# Antibody Fv designs against an Exiguobacterium CxxH/CxxC protein of the BA_5709 family

Target sequence: MKKRRRFFFKEEKAVEKKVCKEHVEIALDIIVDETGEYPLLEELSTSGQVKCEFCDADATYVVSSKK

Starting Fv, with heavy and light chains each numbered sequentially: VH: QVQLQESGPGLVKPSETLSLTCTVSGGSFSSSLREFGWIRQPPGKGLEWIGSILLSGTTYYNPSLKSRVTISVDTSKNQFSLKMNSMTAADTAVYYCARGIFYESVSSGGGLGLWFRYWGQGTLVTVSS VL: QSALTQPPSVSGAPGQRVAISCTGSSAYIGAGTAIHWYQQLPRTAPKLLIYGSSLRASGVPDRFSGSQSGTSASLVITGLQPEDEADYFCQSFNDSTRVSVFGTGTKVTVL

This is the structural model for those sequences.
């Protein structure tokens, strides 16, 4: 017999933040707070296509919750 | 902003137990993966990691100190604490509390990185008769 | 347990370049580990400079840079300033044991 689980009106699973080098550290902290998971750090292979979420610089990293 | 403040006695007698508390403010204290540490620095010497605690209560200790150290957390008060037994003059140091930031690398070799981003101001503990 | 070795001191004139090495066994450097760097000004708490071997902490000037190759890491200060006179520590974290280790420390003197 399966255990019944209740979710409130919101479920957070994967979160992704694209950031410049200056904002990697704060993004790491935010991912832990939002997801409760170890954040993953990956260098973007195609820099310059999107802007950092926290400033006007090009994003060069992605910080995410687990895959 | 995350702020940490050590509190506790500045003077401890030999053979007695040091008890320090770190109060954390200005940040989330709810994730079980949050890691906090105690680091000390004897006068004129380098930094020595004593141990760390996750908000889950899981602890990790410096092997050279493990037999004398207990770190605990009280999430209701946003505090974590250090107890160190059997203090000697060699334990005279500035004691810091700190909060870690971590990530898992996706690249080849993968692994968990941890550094101490936020530090308390430190408190001098002198062990003397 | 200091498994990370740094030179005890380095010096340079204002405007010069200095480099600080951090070396150790593969248990502490190079086995999927990153090296972090701290500056400690006299009578103050350590301040994070570099994390993940090469990423600068927020507010750290770009004249500070870090790198890692094999079992060695390096902190480089270019354009040396009088306020850079401090102690510098490297640090690693072993994710298998969850043990953190600080390097032996380097005093930077500005001539």
């Amino acid at each position: 017999m399966k255990k019944r689980r209740r979710f409130f009106f919101k479920e957070e699973k994967a979160v992704e933040k694209k950031v410049c080098k200056e904002h990697v550290e704060i993004a790491l902290d935010i991912i832990v707070d939002e997801t409760g998971e170890y954040p993953l750090l990956e260098e973007l292979s195609t820099s310059g296509q999107v802007k950092c979420e926290f400033c006007d610089a090009d994003a060069t990293y992605v910080v995410s919750s687990k895959k | 902003q995350v702020q940490l403040q050590e509190s506790g006695p500045g003077l401890v007698k030999p053979s007695e137990t040091l008890s320090l508390t770190c109060t954390v403010s200005g940040g989330s204290f709810s994730s079980s993966l949050r890691e906090f540490g105690w680091i000390r620095q004897p006068p004129g010497k380098g930094l020595e990691w004593i141990g760390s605690i996750l908000l889950s209560g899981t602890t990790y200790y410096n092997p050279s100190l493990k037999s004398r150290v207990t770190i605990s957390v009280d999430t209701s008060k946003n505090q974590f604490s250090l107890k160190m037994n059997s203090m000697t003059a060699a334990d005279t140091a500035v004691y810091y509390c700190a909060r870690g930031i971590f990530y898992e690398s996706v690249s080849s070799g993968g692994g968990l990185g941890l550094w101490f981003r936020y530090w308390g101001q430190g408190t001098l503990v002198t062990v003397s008769s | 347990q200091s498994a990370l070795t740094q030179p005890p001191s380095v010096s340079g004139a204002p405007g010069q370049r200095v480099a600080i090495s951090c070396t150790g066994s593969s248990a502490y450097i190079g086995a999927g580990t990153a090296i972090h760097w701290y500056q400690q000004l006299p009578r103050t708490a350590p301040k994070l400079l570099i994390y993940g071997s090469s990423l600068r902490a927020s507010g750290v000037p770009d004249r500070f840079s870090g790198s890692q190759s094999g079992t060695s890491a390096s902190l480089v200060i270019t354009g040396l300033q009088p306020e850079d006179e401090a102690d510098y520590f490297c640090q690693s974290f072993n994710d298998s044991t969850r043990v953190s280790v600080f390097g032996t420390g380097t005093k930077v003197t500005v001539l």

All structures and binding effects here are model predictions, and experiments might show otherwise.

## 1. Heavy S31G/R99D

With heavy S31G/R99D, predicted affinity was far lower than for the starting design. Heavy S31, in CDR-H1, had only grazed target V32 and G36, whereas heavy R99, in CDR-H3, had formed a salt bridge with target D29. The variant could not be placed reliably on the target, so its contacts were unknown. Reversing the charge opposite an aspartate was a plausible cause, though the glycine may have contributed.

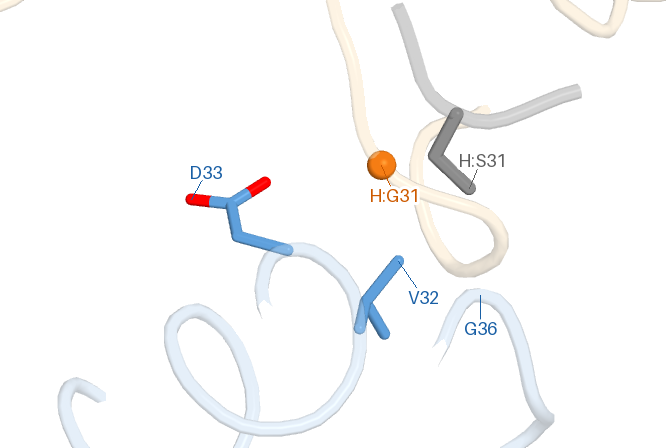
Heavy S31G overlaid on the earlier design's pose near target V32, D33 and G36, with the old side chain gray, the new one orange and target residues blue. Only one of the repeated predictions is pictured each time, with dashes for its possible hydrogen bonds; some don't hold up in repeat predictions, and the text doesn't count them.

## 2. Heavy R34Y/V106I

Heavy R34Y/V106I was predicted to bind more weakly than the starting design. In CDR-H1, heavy R34 had formed salt bridges with D29 and D33 on the target helix. Tyrosine still lay against target V32 and hydrogen-bonded to D33, but offered no charge, and heavy R99 also lost its bridge to D29. In CDR-H3, heavy I106 kept valine's contact with target L40 but lost E42 and the backbone hydrogen bond to L41. Either mutation could have been responsible.

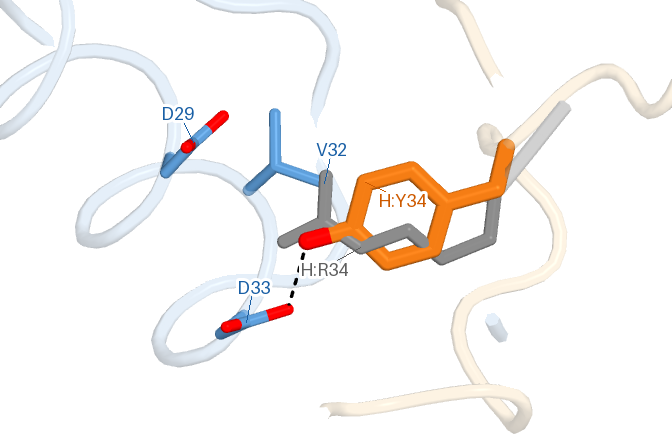
Heavy R34Y beside target D29, V32 and D33.

## 3. Heavy L33Q/R34H

Predicted affinity fell sharply with heavy L33Q/R34H. Heavy L33 had rested against target E37 and Y38, while heavy R34 had paired with target D29 and D33. No trustworthy binding pose emerged. Glutamine is more polar than leucine, and histidine is shorter than arginine and mostly uncharged, so CDR-H1 may have lost nonpolar contact and charge pairing together.

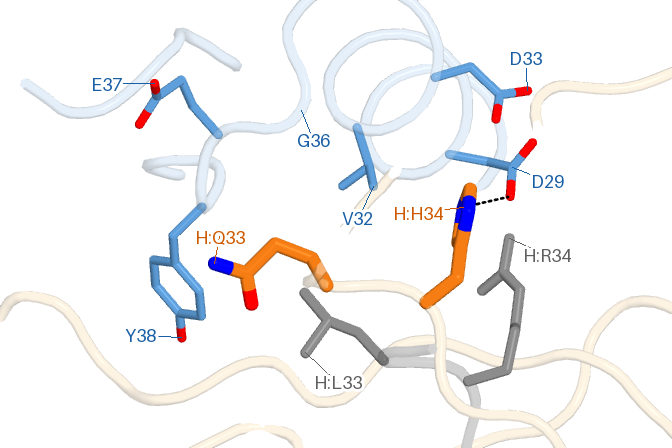
Heavy L33Q/R34H with target D29, V32, D33, G36, E37 and Y38.

## 4. Heavy R99S

On its own, heavy R99S was predicted to weaken binding. The salt bridge to target D29 disappeared, and serine made no lasting contact in its place. Heavy R34 also lost its hold on target V32 and the backbone of D29. A new salt bridge between light R56 and target E22 apparently did not compensate. Together with design 1, this suggested that the acidic helix favored a long, positive side chain at heavy 99.

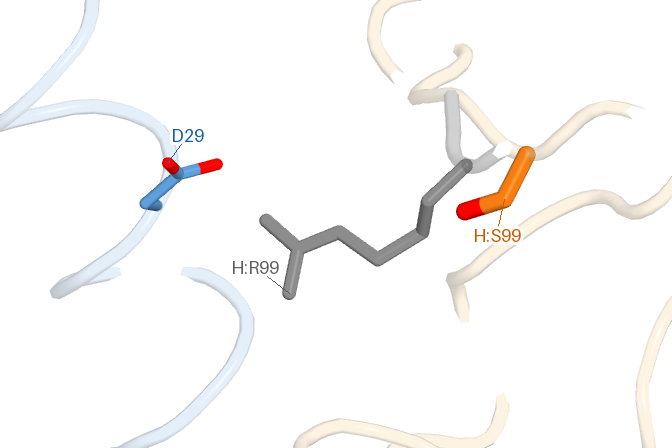
Heavy R99S opposite target D29.

## 5. Heavy L33V

Heavy L33V was predicted to bind more tightly than the starting design and became the current lead. Valine lay against target E37 and Y38 just as leucine had, and heavy S28 lost its hydrogen bond to target D33, so the contacts did not explain the gain. The shorter, branched side chain may simply have fitted this target loop more comfortably.

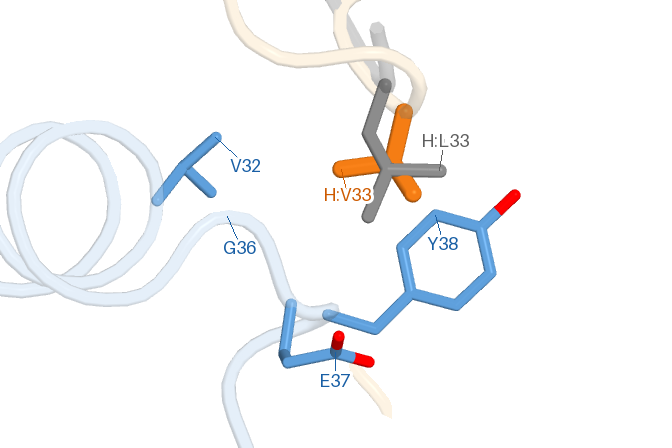
Heavy L33V near target V32, G36, E37 and Y38.

## 6. Heavy I101L/F102V

Adding heavy I101L/F102V raised predicted affinity again, and this design became the current lead. In CDR-H3, heavy L101 kept isoleucine's contacts with target L28 and D29 and also reached E25. Heavy V102 retained target Y38 but gave up the phenylalanine's contacts with V32 and P39. An aromatic ring therefore seemed dispensable at heavy 102, although the gain could not be assigned to either mutation.

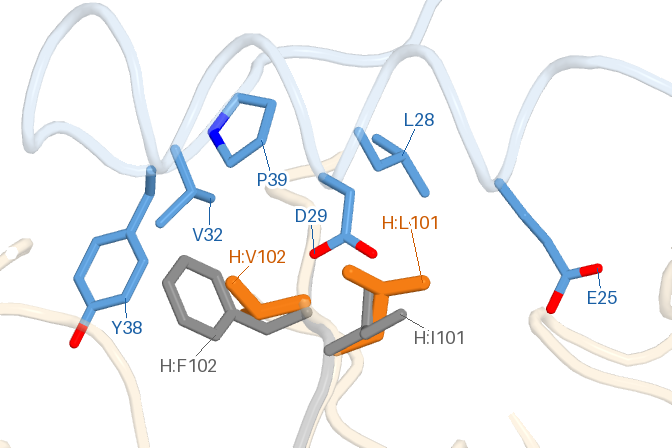
Heavy I101L/F102V among target E25, L28, D29, V32, Y38 and P39.

## 7. Heavy G100D/L101S

Heavy G100D/L101S was predicted to bind more tightly than the current lead and replaced it. Serine at heavy 101 exchanged leucine's packing against target E25, L28 and D29 for a hydrogen bond to D29, a reasonable role for a hydroxyl beside a carboxylate. Neither glycine nor aspartate at heavy 100 held a contact with the target. Any effect there was probably indirect, perhaps through the shape of CDR-H3, and the two contributions were not separated.

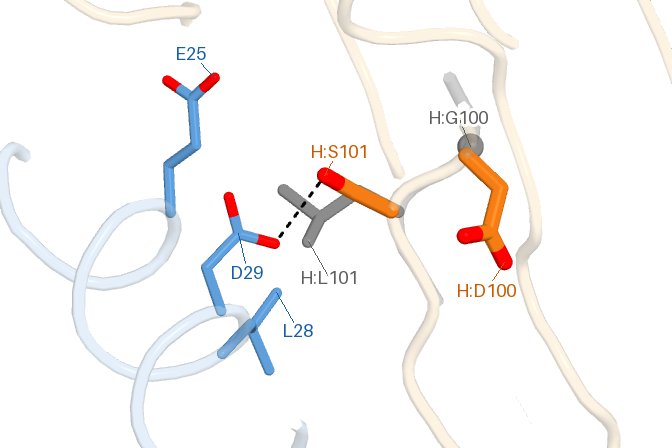
Heavy G100D/L101S beside target E25, L28 and D29.

## 8. Heavy S101L/E104Y

Predicted affinity was about the same with heavy S101L/E104Y, so the current lead stayed. Restoring leucine at heavy 101 brought back the packing on target E25, L28 and D29 in place of the hydrogen bond. Further along CDR-H3, heavy Y104 lost glutamate's salt bridge to target K66 but added contact with Y38 and P39. Its backbone hydrogen bonds to target P39 and L41 survived, as did contact with L40. Nonpolar gains may have balanced polar losses.

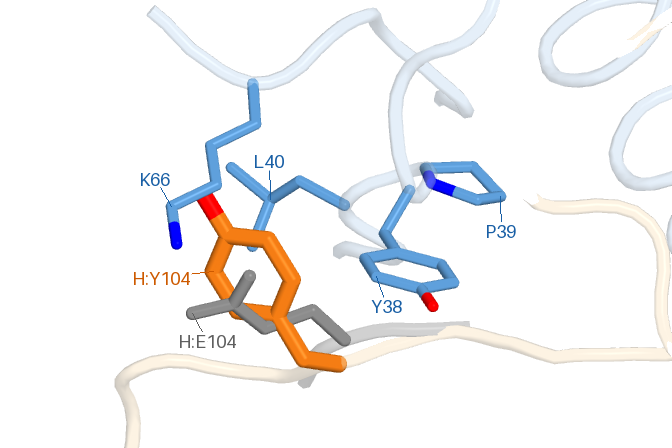
Heavy E104Y with target Y38, P39, L40 and K66.

## 9. Light S54N

Light S54N made no clear difference to predicted affinity and was not kept. Serine at this CDR-L2 position had only brushed target K21, while asparagine hydrogen-bonded to it through its own main chain. That bond needed no particular side chain and had also appeared with serine in design 2.

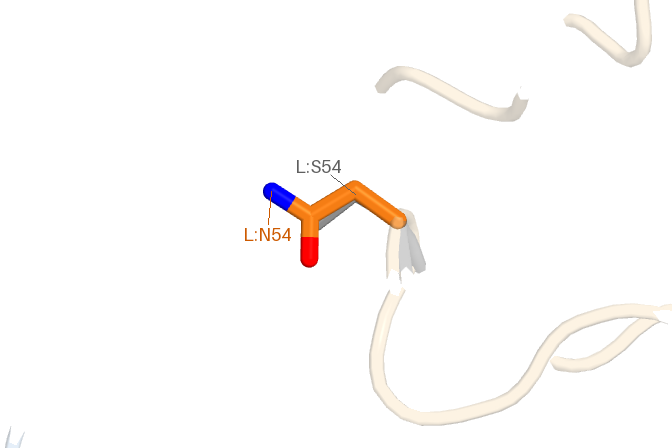
Light S54N, with no target residue near enough to be shown.

## 10. Heavy Y103R

Heavy Y103R was predicted to bind much more weakly than the current lead. The CDR-H3 tyrosine had nestled against target L28 and L41, between helix and strand, whereas arginine contacted Y38 instead. Heavy E104 lost its backbone hydrogen bonds to target P39 and L41, and heavy S101 lost its bond to D29. A flexible, charged side chain probably suited the leucine patch poorly, and without the ring the neighboring backbone seemed to lose its alignment.

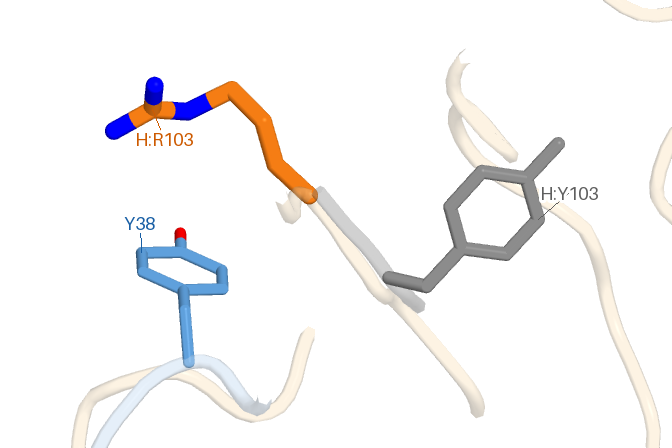
Heavy Y103R near target Y38, with the previous binder overlaid on the new pose.

## 11. Heavy S56D

Heavy S56D left predicted binding essentially unchanged and was set aside. Neither serine nor aspartate at this CDR-H2 position made a persistent contact with the target. The added negative charge was presumably too far from the target's acidic residues to matter.

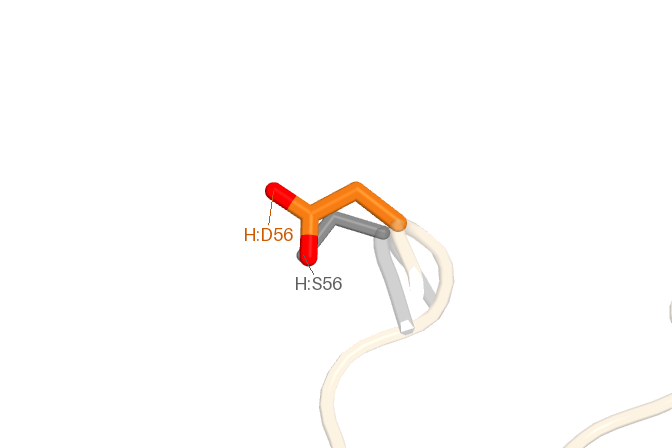
Heavy S56D, with no target residue within drawing range.

## 12. Heavy Y103F/E104Y

Heavy Y103F/E104Y was predicted to bind about as tightly as the current lead, which was retained. Phenylalanine at heavy 103 preserved the contacts with target L28 and L41, suggesting that the ring mattered more than the hydroxyl. Heavy Y104 again traded the salt bridge to target K66 for contact with Y38, while keeping L40 and the backbone bonds to P39 and L41. As in design 8, that main-chain pairing tolerated a very different side chain.

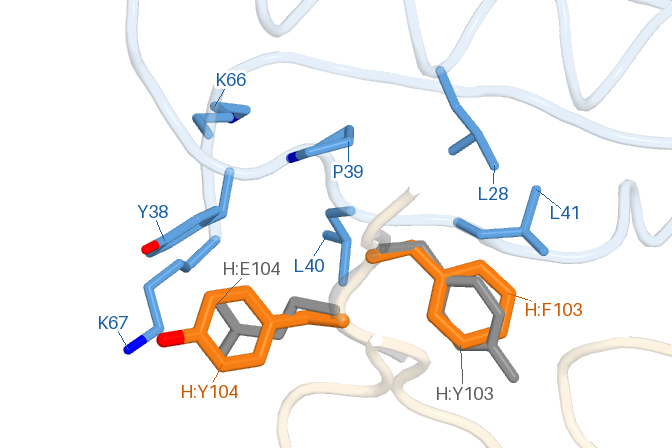
Heavy Y103F/E104Y with target L28, Y38, P39, L40, L41, K66 and K67.

## 13. Heavy S32R/L112F

No appreciable change in predicted affinity followed heavy S32R/L112F, and neither mutation was carried forward. In CDR-H1, heavy S32 had only skimmed target G36, while arginine reached E37 and formed a salt bridge. In CDR-H3, heavy F112 leaned on target Y38 as leucine had. The new bridge may have been worth little because water competes for charges at an interface's edge.

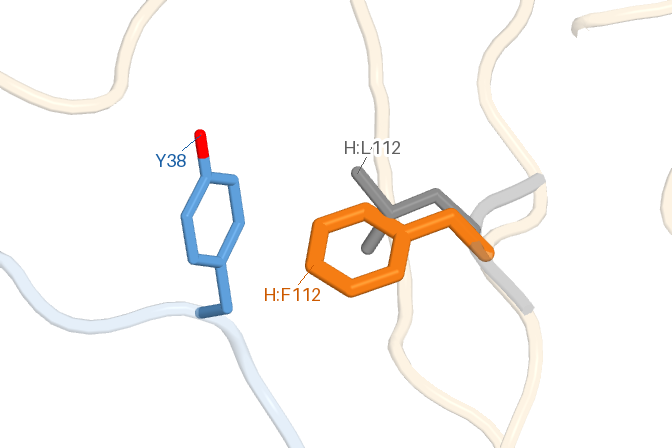
Heavy L112F against target Y38.

## 14. Heavy V106P

With heavy V106P, predicted affinity stayed level and the current lead remained. Proline, which has no backbone NH, kept contact with target E42 but lost valine's contact with L40 and its backbone hydrogen bond to L41. Heavy S101 also released target D29. Meanwhile, heavy S31 gained a hydrogen bond to the backbone of target V32, and light S58 gained one to E22. The lost contacts were apparently either minor or offset.

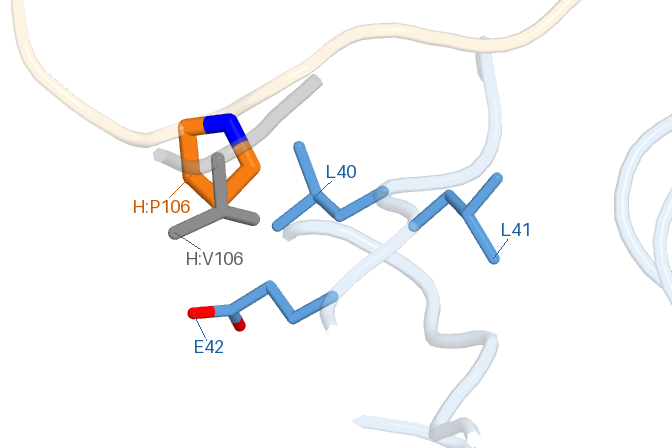
Heavy V106P alongside target L40, L41 and E42.

## 15. Heavy S105M

Heavy S105M was predicted to bind much like the current lead and was not adopted. Serine at this CDR-H3 position had made only glancing contact with target L41, and methionine found no stable partner. Although peripheral contacts shifted, the larger nonpolar side chain seemed to have no target surface to cover.

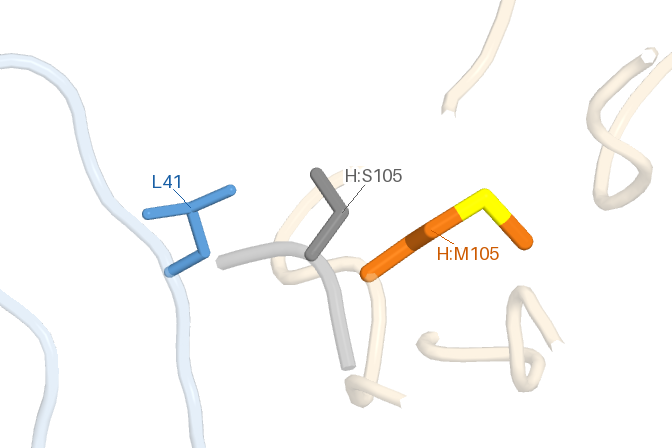
Heavy S105M near target L41.

## 16. Heavy L112I

Predicted affinity was effectively unchanged by heavy L112I, so leucine was kept. Isoleucine met target Y38 as before, and heavy V106 picked up side-on contact with target L41. Taken with design 13, this suggested that heavy 112 accepted nonpolar side chains of several shapes.

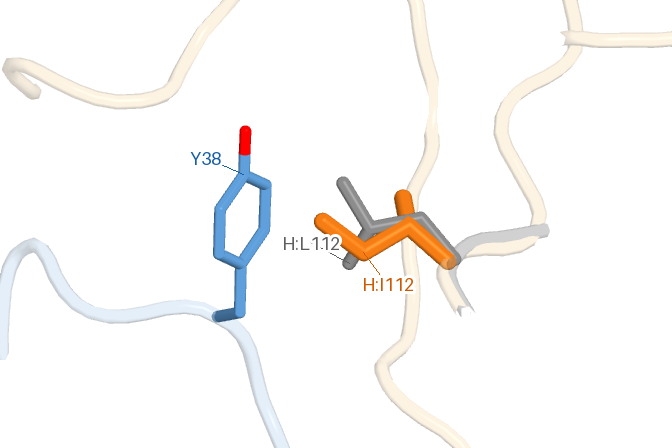
Heavy L112I beside target Y38.

## 17. Heavy V102S and light L55A

The combination of heavy V102S and light L55A had far lower predicted affinity than the current lead. Heavy V102 had sat against target Y38, but serine only grazed L28, Y38 and P39. In CDR-L2, light L55 had covered target K21 and Y61, and alanine held neither. Heavy L112 also lost target Y38, and light Y51 lost V24. Removing nonpolar bulk from both chains probably loosened the fit, though each mutation's share was unknown.

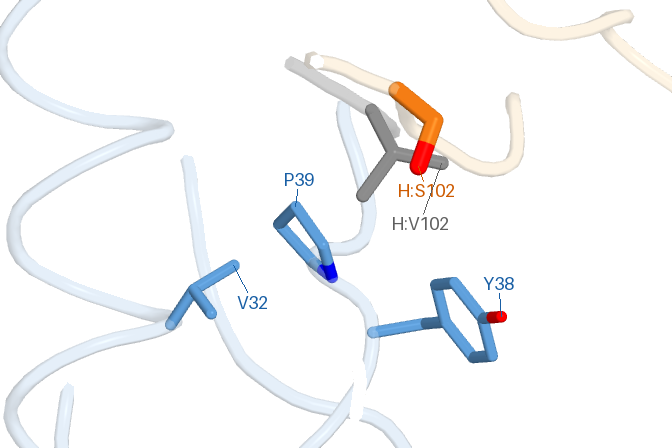
Heavy V102S with target V32, Y38 and P39.

## 18. Heavy R34Y/V102Y

Heavy R34Y/V102Y was predicted to bind more weakly than the current lead and was dropped. As in design 2, heavy Y34 touched target V32 and hydrogen-bonded to D33 but forfeited the salt bridges to D29 and D33. Heavy Y102 added target P39 to its contact with Y38, while light R98 lost its hydrogen bond to Y38 and heavy S101 lost its bond to D29. The missing arginine was the likelier cause, but the bulkier ring at heavy 102 could not be ruled out.

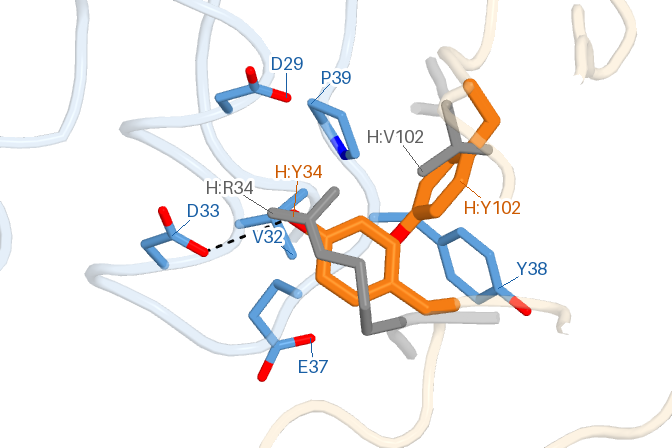
Heavy R34Y/V102Y with target D29, V32, D33, E37, Y38 and P39.

## The final design

Design 7 was the best overall, carrying heavy L33V/G100D/I101S/F102V and an unchanged light chain. It was predicted to bind far more tightly than the starting design, and its interface was modelled with confidence.

Final sequence: VH: QVQLQESGPGLVKPSETLSLTCTVSGGSFSSSVREFGWIRQPPGKGLEWIGSILLSGTTYYNPSLKSRVTISVDTSKNQFSLKMNSMTAADTAVYYCARDSVYESVSSGGGLGLWFRYWGQGTLVTVSS VL: QSALTQPPSVSGAPGQRVAISCTGSSAYIGAGTAIHWYQQLPRTAPKLLIYGSSLRASGVPDRFSGSQSGTSASLVITGLQPEDEADYFCQSFNDSTRVSVFGTGTKVTVL

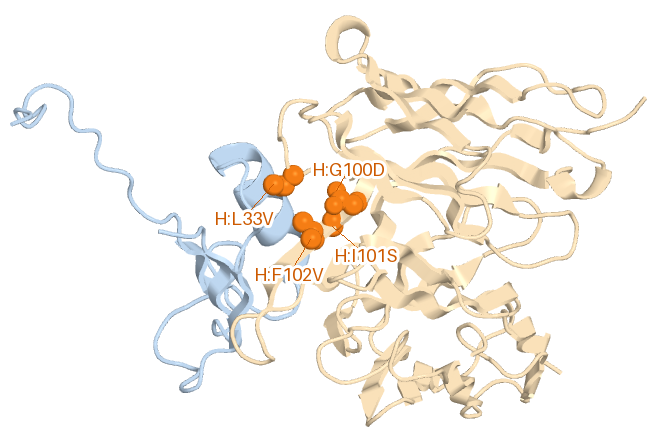
The final complex, with the target pale blue, the binder pale orange and side chains that differ from the start as orange spheres.

## What the predictions favor on this target

The predictions favored positive charge facing the acidic helix. Heavy R34 paired with target D29 and D33, heavy R99 with D29, and heavy R117 with E25. Every design that replaced heavy R34 or R99 had lower predicted affinity, although only R99 was changed alone.

They also favored an aromatic ring, tyrosine or phenylalanine, at heavy 103 against target L28 and L41, with the backbone of heavy 104 bonded to target P39 and L41. Around target Y38, nonpolar side chains worked: valine at heavy 33 and 102, and leucine, isoleucine or phenylalanine at heavy 112. The best design combined heavy D100 with S101, though leucine at 101 also appeared workable. Heavy W115 covered target L28, light Y51 met V24 and E25, and light L55 covered K21 and Y61. Of these, only light L55 was varied.

The changes to avoid were removing the arginines at heavy 34 or 99, placing arginine at heavy 103, and shrinking heavy 102 and light 55 together. Extra polar contacts at the rim, and the mutations tried at heavy 56, 105 and light 54, brought no predicted gain.